Fitting a Minibinder to the PB1 Domain of Pea IAA4

A protein surface that mixes positive charges with nonpolar side chains poses a double problem: a binder must cover the nonpolar groups without stripping water from charges that it cannot compensate. The PB1 domain of auxin-induced protein IAA4 from Pisum sativum presents such a site, with lysine and arginine lying among aromatic and aliphatic residues.

The target sequence is: GIFVKVSMDGAPYLRKIDLRVYGGYSELLKALETMFKLTIGEYSEREGYKGSEYAPTYEDKDGDWMLVGDVPWDMFVTSCKRLRIMKG

The starting design, a helical minibinder of 92 residues, is: SPEEAALRKELLEKILAVLEEAAKTASAPVKKNLDELIKGVKEGKLTPEQVHRSLNERDDKFPEVAEEVNKVIMAVQAEFEAYEAKVEALNQ

Here is the predicted structure of the unmutated complex.
Amino acid sequence: GIFVKVSMDGAPYLRKIDLRVYGGYSELLKALETMFKLTIGEYSEREGYKGSEYAPTYEDKDGDWMLVGDVPWDMFVTSCKRLRIMKG
Amino acid sequence: SPEEAALRKELLEKILAVLEEAAKTASAPVKKNLDELIKGVKEGKLTPEQVHRSLNERDDKFPEVAEEVNKVIMAVQAEFEAYEAKVEALNQ
Repeated sequence: GIFVKVSMDGAPYLRKIDLRVYGGYSELLKALETMFKLTIGEYSEREGYKGSEYAPTYEDKDGDWMLVGDVPWDMFVTSCKRLRIMKG
Repeated sequence: SPEEAALRKELLEKILAVLEEAAKTASAPVKKNLDELIKGVKEGKLTPEQVHRSLNERDDKFPEVAEEVNKVIMAVQAEFEAYEAKVEALNQ
């Protein structure tokens, strides 16, 4: 598996997920919504996660924080170091 | 509430069972870590959250056992998810 840690702003715990389980962003985002009991919606290239209370972000291999959905899925899977669900 | 306290106790017992089962077949370095966590739980020194955090920290420090530790982490996480679902149902 490809295990990454997931945190949410305001939560005192971490979760871990296996990115190989998901076929793409839609499945990942739905899983995060269920796991943390929140609404995220869909990434928009133009507006990101506008209107969502939470925005899923990730740290890439270079240490930069990016929005989940900003690159094709295959690139995301190979570059994602950890996930952070940020309060907007 | 007494209901939430009972669910909390159940969570601790379930996590302890996960650790004990994993320790039966763990590699030597992982077994040592699991035995320390088991001891801490039994002595009342570690909470479920502290156990989960410790396992996640070990994954970062010791990549050579990461796959083995990740299996334990996922089993512990499943117990948290089940517990949280029960607490949610209780409060509805």

All structures and binding outcomes here are computed from modeled complexes, and none is measured. The starting design has no reliable placement on the target. Every edit is made in the binder, and each variant is built on, and compared with, the best design so far.

With Asn56His and Asn70His, the predicted grip on the target neither tightens nor loosens. Replacing an amide with an imidazole ring in both the third and fourth helices leaves the binder's placement uncertain.

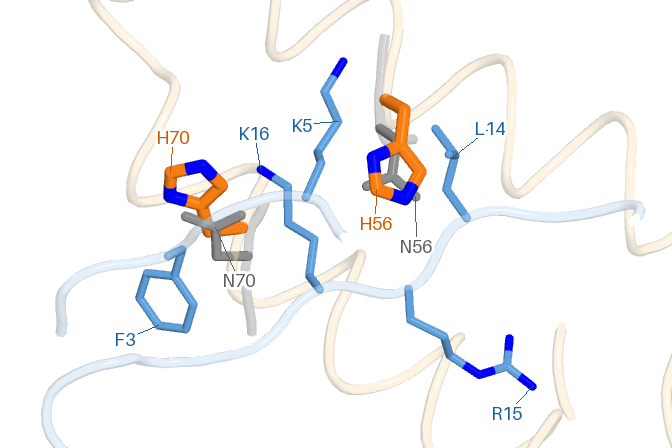
Asn56His and Asn70His are shown with target Phe3, Lys5 and Lys16, with old side chains gray, new ones orange and target residues blue. In every panel, a dashed line is a polar contact in that particular model; the text counts only contacts that most of the models share.

Carrying Arg53Ile, Asn70His and Glu84Asp, the binder is unchanged in its poor predicted binding. Removing a positive charge from the third helix, while adding a ring and shortening an acid in the fourth, produces no defined interface.

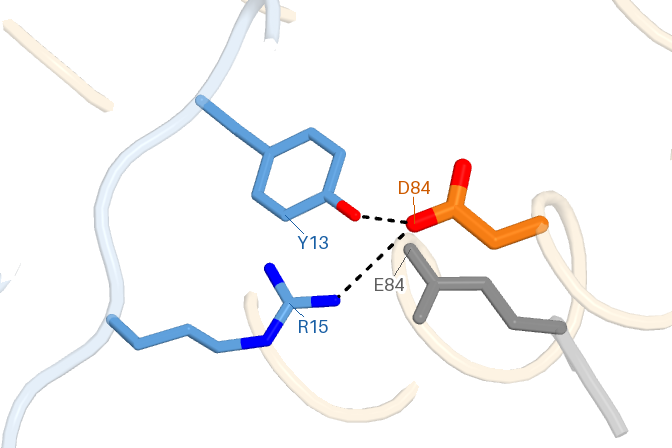
Glu84Asp is shown with target Tyr13 and Arg15.

The variant with Glu67Ser and Glu84Asn only matches the starting design in modeled binding. Two acids on the fourth helix become neutral, and the complex remains unresolved.

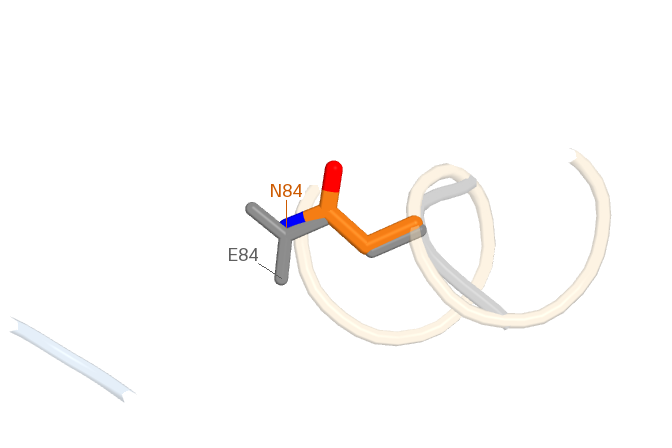
Glu84Asn is shown with the old binder overlaid on the new pose and no target residue nearby.

The predicted consequence of Arg53Ile, Asn56His and Asn70His is equally poor binding. Even together, the isoleucine and both histidines yield no dependable contacts.

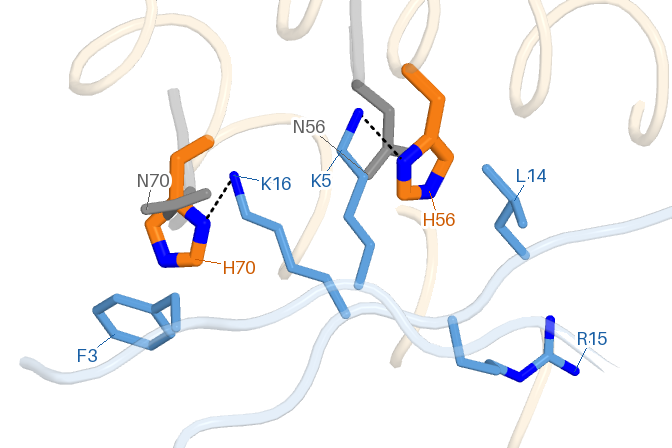
Asn56His and Asn70His are shown with target Phe3, Lys5 and Lys16.

His52Asn, Asn70His and Met74Phe are expected to leave affinity as low as before. A smaller polar residue on the third helix and new rings on the fourth do not settle the binder, so the starting design stands.

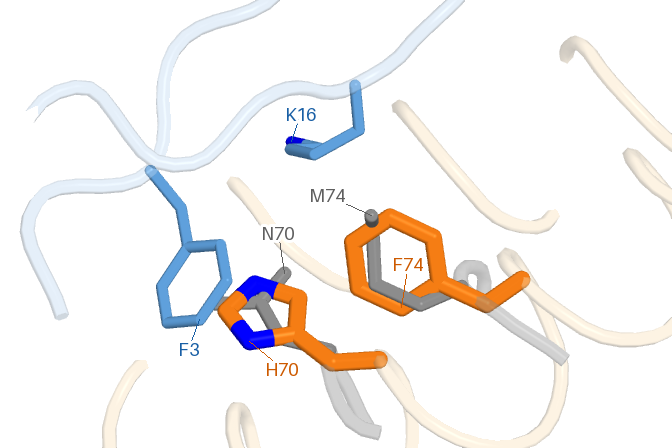
Asn70His and Met74Phe are shown with target Phe3 and Lys16.

With His52Asn, Arg53Ile and Asn56His, the predicted grip tightens, and all three edits are carried forward. A defined complex appears, in which binder Asn52 rests against target Tyr13 and hydrogen bonds to the backbone of Leu14. Binder Ile53 grazes target Pro12, while binder His56 lies against target Lys5, Leu14 and Lys16. A short amide suits an exposed backbone, and losing arginine may ease the approach to a basic surface. Each edit has already appeared without benefit, which suggests that the combination matters.

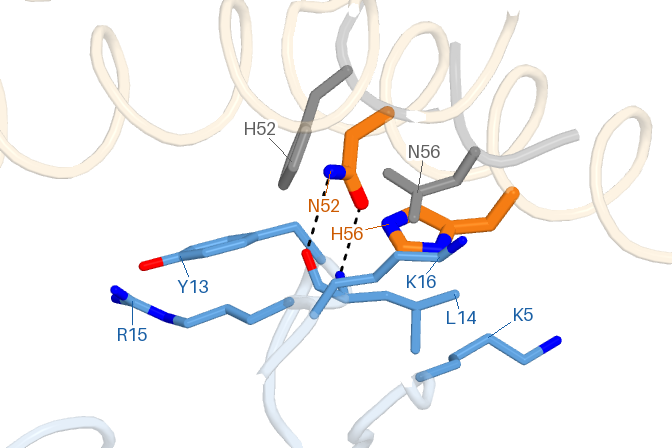
Asn56His and His52Asn are shown with target Lys5, Tyr13, Leu14 and Lys16.

Carrying Glu49Lys and His56Ile, the binder is impaired in predicted binding and loses its defined placement. Binder Glu49 normally touches target Pro12 and Tyr13. Reversing its charge may be unfavorable near a basic site, and branched isoleucine may fit poorly where histidine meets the target lysines.

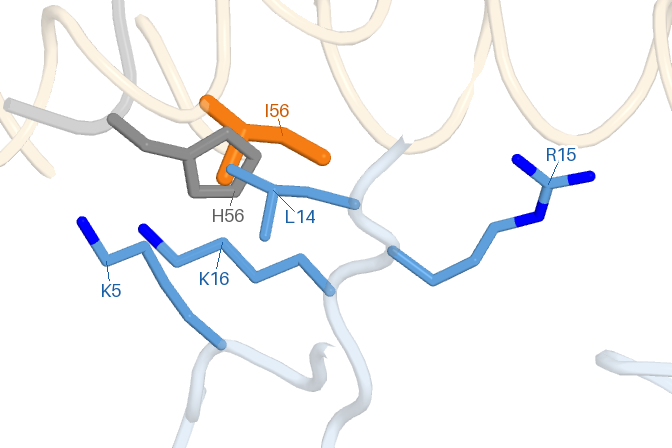
His56Ile is shown with target Lys5, Leu14 and Lys16.

The variant with Asn52Gln and His56Asn underperforms the best design so far in modeled binding, with no dependable interface. Glutamine keeps the amide but adds a methylene, which could spoil the hydrogen bond to target Leu14. The simultaneous loss of the histidine ring prevents a firm attribution.

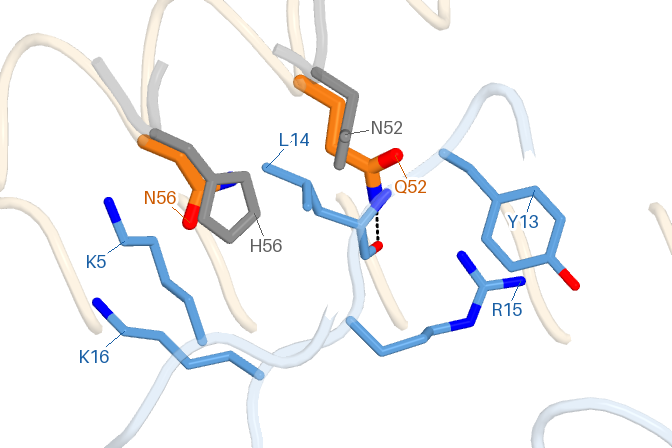
His56Asn and Asn52Gln are shown with target Lys5, Tyr13, Leu14 and Lys16.

The predicted consequence of Asn52Val and Asp60Gln is weakened binding, and the placement becomes uncertain. The valine side chain cannot hydrogen bond to the target backbone, and neutral glutamine cannot reproduce the salt bridge from binder Asp60 to target Lys5. Either loss could be responsible.

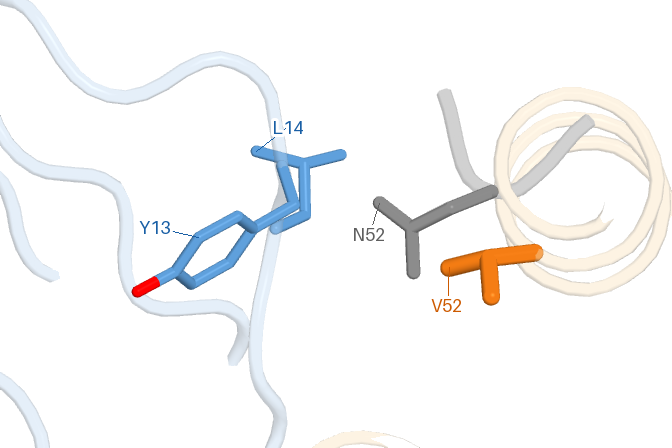
Asn52Val is shown with target Tyr13 and Leu14.

Glu49Asp and Asn52Met are expected to lower affinity, leaving no clear binding mode. Aspartate retains the charge but offers less chain to lay against target Pro12 and Tyr13, while methionine lacks the amide that engages target Leu14.

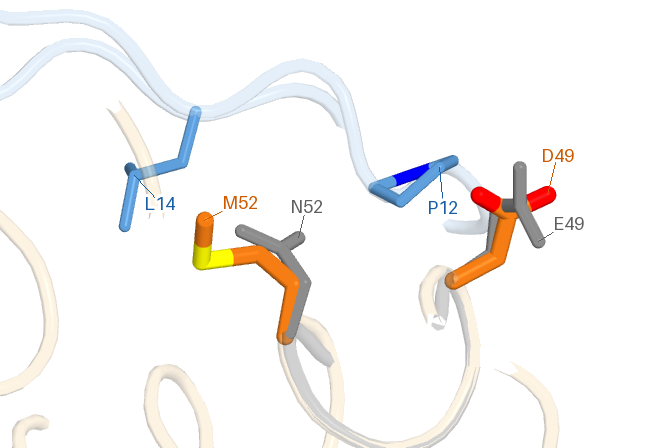
Asn52Met and Glu49Asp are shown with target Pro12 and Leu14, with the old binder overlaid on the new pose.

With Lys45Gly, Asn52Leu and Asp59Arg, the predicted grip loosens greatly and the complex becomes ill defined. Binder Lys45, in a loop, has no lasting target contact to lose. Leucine, however, removes the amide at position 52, and arginine puts a positive charge where binder Asp59 pairs with target Lys16, plausibly turning attraction into repulsion.

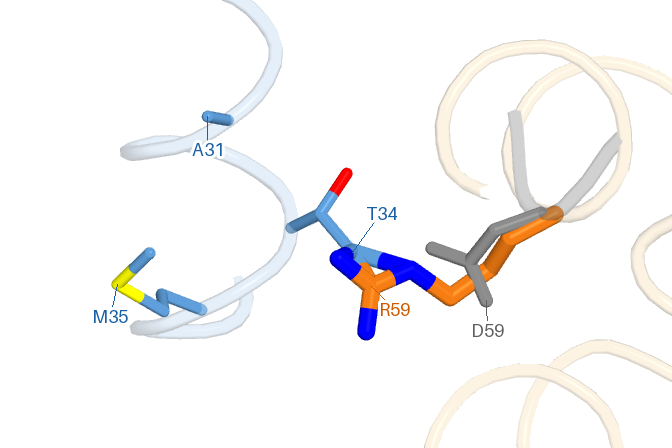
Asp59Arg is shown with target Ala31, Thr34 and Met35, with the old binder overlaid on the new pose.

Carrying Glu49Phe and Met74Tyr, the binder is impaired in predicted binding. Aromatic rings might seem suitable, since binder Glu49 meets target Pro12 and Tyr13 and binder Met74 meets target Phe3. Yet no reliable arrangement emerges, perhaps because rigid rings adapt less readily than flexible chains.

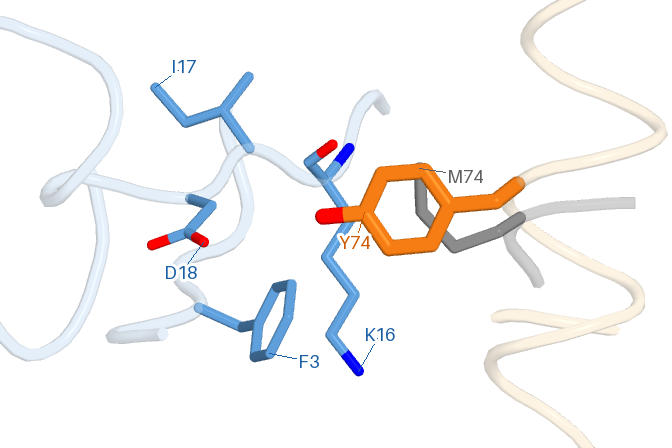
Met74Tyr is shown with target Phe3, Lys16, Ile17 and Asp18.

The variant with Glu49Ile and Ile73Tyr falls below the best design so far in modeled binding and has no settled orientation. Binder Ile73 lies against target Lys16, where tyrosine may be too bulky, although losing the glutamate beside target Pro12 could also contribute.

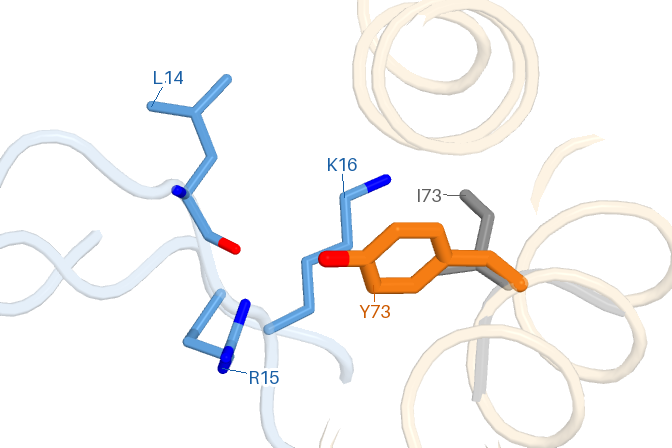
Ile73Tyr is shown with target Leu14, Arg15 and Lys16, with the old binder overlaid on the new pose.

The predicted consequence of His56Asn and Asn70His is greatly strengthened binding, and both edits are kept. Binder His70 preserves the asparagine's hydrogen bond to target Lys16 and adds packing against that lysine and target Phe3. Binder Asn56 gives up target Lys16 but still touches Lys5 and Leu14, gaining a backbone hydrogen bond with Lys5. Elsewhere, binder Ile53 reaches target Leu14 and binder Asp59 pairs with target Lys5, while binder Asn52 and Phe80 leave target Tyr13 and binder Glu81 loses its salt bridge to target Arg15. Neither edit is isolated, but the earlier variants suggest that His70 can help only once the rest of the interface positions it.

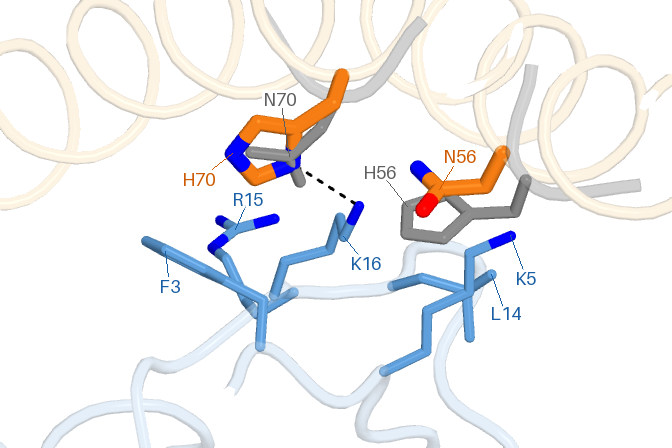
His56Asn and Asn70His are shown with target Phe3, Lys5, Leu14 and Lys16.

Lys14Arg, Asn56His and Glu84Asp are expected to raise affinity, and all are retained. Binder position 14, on the first helix, makes no persistent target contact in either form. The restored His56 regains target Lys16 at the cost of the backbone hydrogen bond, and binder Asn52 again touches target Tyr13. The shortened acid at position 84 switches its salt bridge from target Arg15 to Lys37. Improvement despite the reversal at position 56 hints that His70 underlies the preceding gain.

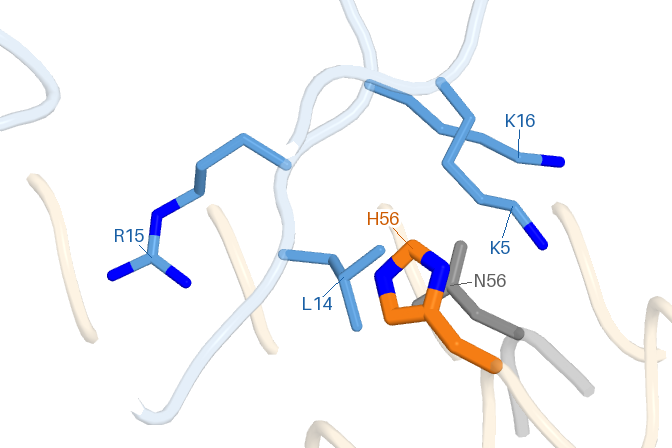
Asn56His is shown with target Lys5, Leu14 and Lys16.

With Glu49Met, His56Lys and Asp84Ala, the predicted grip loosens sharply and no clear complex remains. The new lysine probably suffers repulsion from target Lys5 and Lys16, and alanine cannot pair with target Lys37. The effect of methionine at the contact with target Pro12 cannot be separated from these.

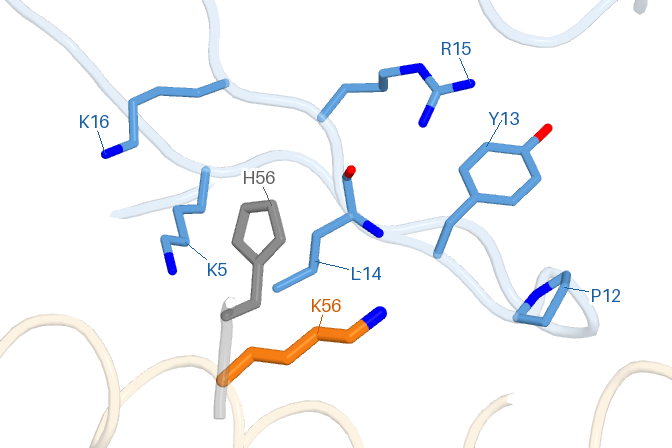
His56Lys is shown with target Lys5, Leu14 and Lys16.

Carrying Asn52Gln, Gln77Glu and Asp84Trp, the binder is severely impaired in predicted binding and cannot be placed reliably. Binder Gln77 lies along target Arg15 and hydrogen bonds to the backbone of Lys16, a bond that may need the donor that glutamate lacks. The other edits lengthen the amide at position 52 and remove the acidic partner of target Lys37.

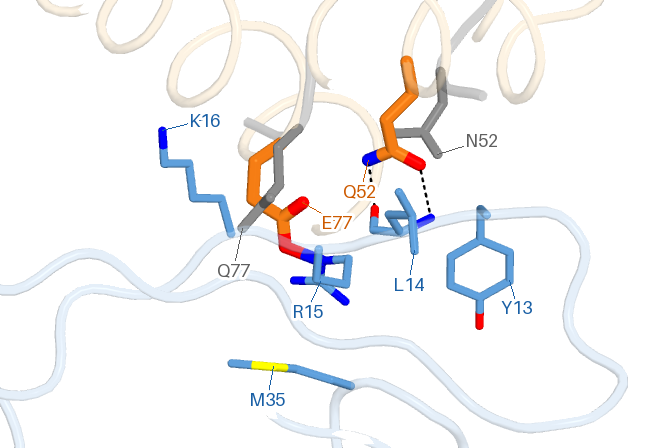
Asn52Gln and Gln77Glu are shown with target Tyr13, Leu14, Arg15 and Lys16.

The variant with Ala28Pro and Asp59Glu outperforms the best design so far in modeled binding, and both edits are adopted. Whereas binder Asp59 pairs with target Lys16 alone, the longer glutamate bridges Lys5 and Lys16. Binder His56 gains hydrogen bonds with target Lys5, including a backbone bond, and binder His70 gains packing against target Lys16. Greater reach is a plausible explanation, but proline in the second helix could act indirectly, although neither residue at position 28 steadily contacts the target.

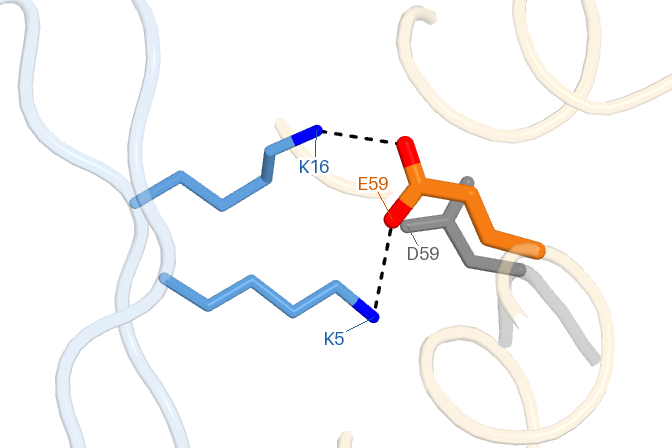
Asp59Glu is shown with target Lys5 and Lys16.

This variant is the best overall and is predicted to bind far better than the starting design, through a well-defined interface. It carries Lys14Arg, Ala28Pro, His52Asn, Arg53Ile, Asn56His, Asp59Glu, Asn70His and Glu84Asp.

Its sequence is: SPEEAALRKELLERILAVLEEAAKTASPPVKKNLDELIKGVKEGKLTPEQVNISLHEREDKFPEVAEEVHKVIMAVQAEFEAYDAKVEALNQ

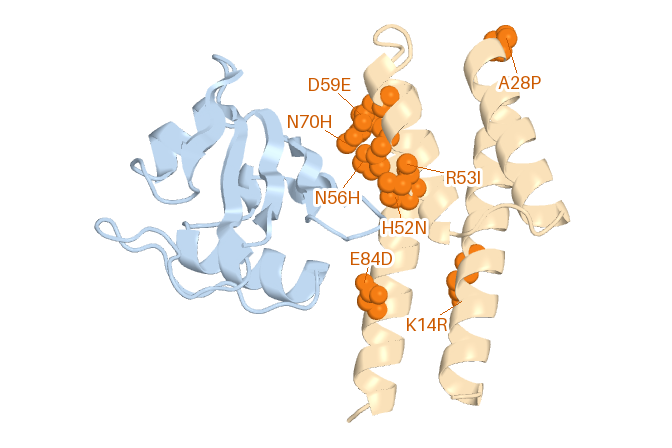
The whole final complex is shown with the target pale blue, the binder pale orange and side chains that differ from the start as orange spheres.

The predictions favor an interface carried by the binder's third and fourth helices, although the grouped edits leave individual preferences as inferences. Acids meet the target's lysines: Glu59 reaches Lys5 and Lys16, Asp60 pairs with Lys5, and Asp84 with Lys37. Neutral amides, binder Asn52 and Gln77, engage the target backbone at Leu14 and Lys16. Histidines at binder positions 56 and 70 combine packing with hydrogen bonding, and asparagine is also accommodated at 56 alongside His70. Around these, binder Glu49 and Ile53 cover the target loop from Pro12 to Leu14, while nonpolar Ile73, Met74 and Phe80 cover target Phe3, Arg15 and Lys16. The predictions disfavor variants that put positive charge at binder positions 49, 56 or 59, replace Glu49, Asn52 or Gln77, remove the acids at 60 or 84, or introduce tyrosine at 73 or 74.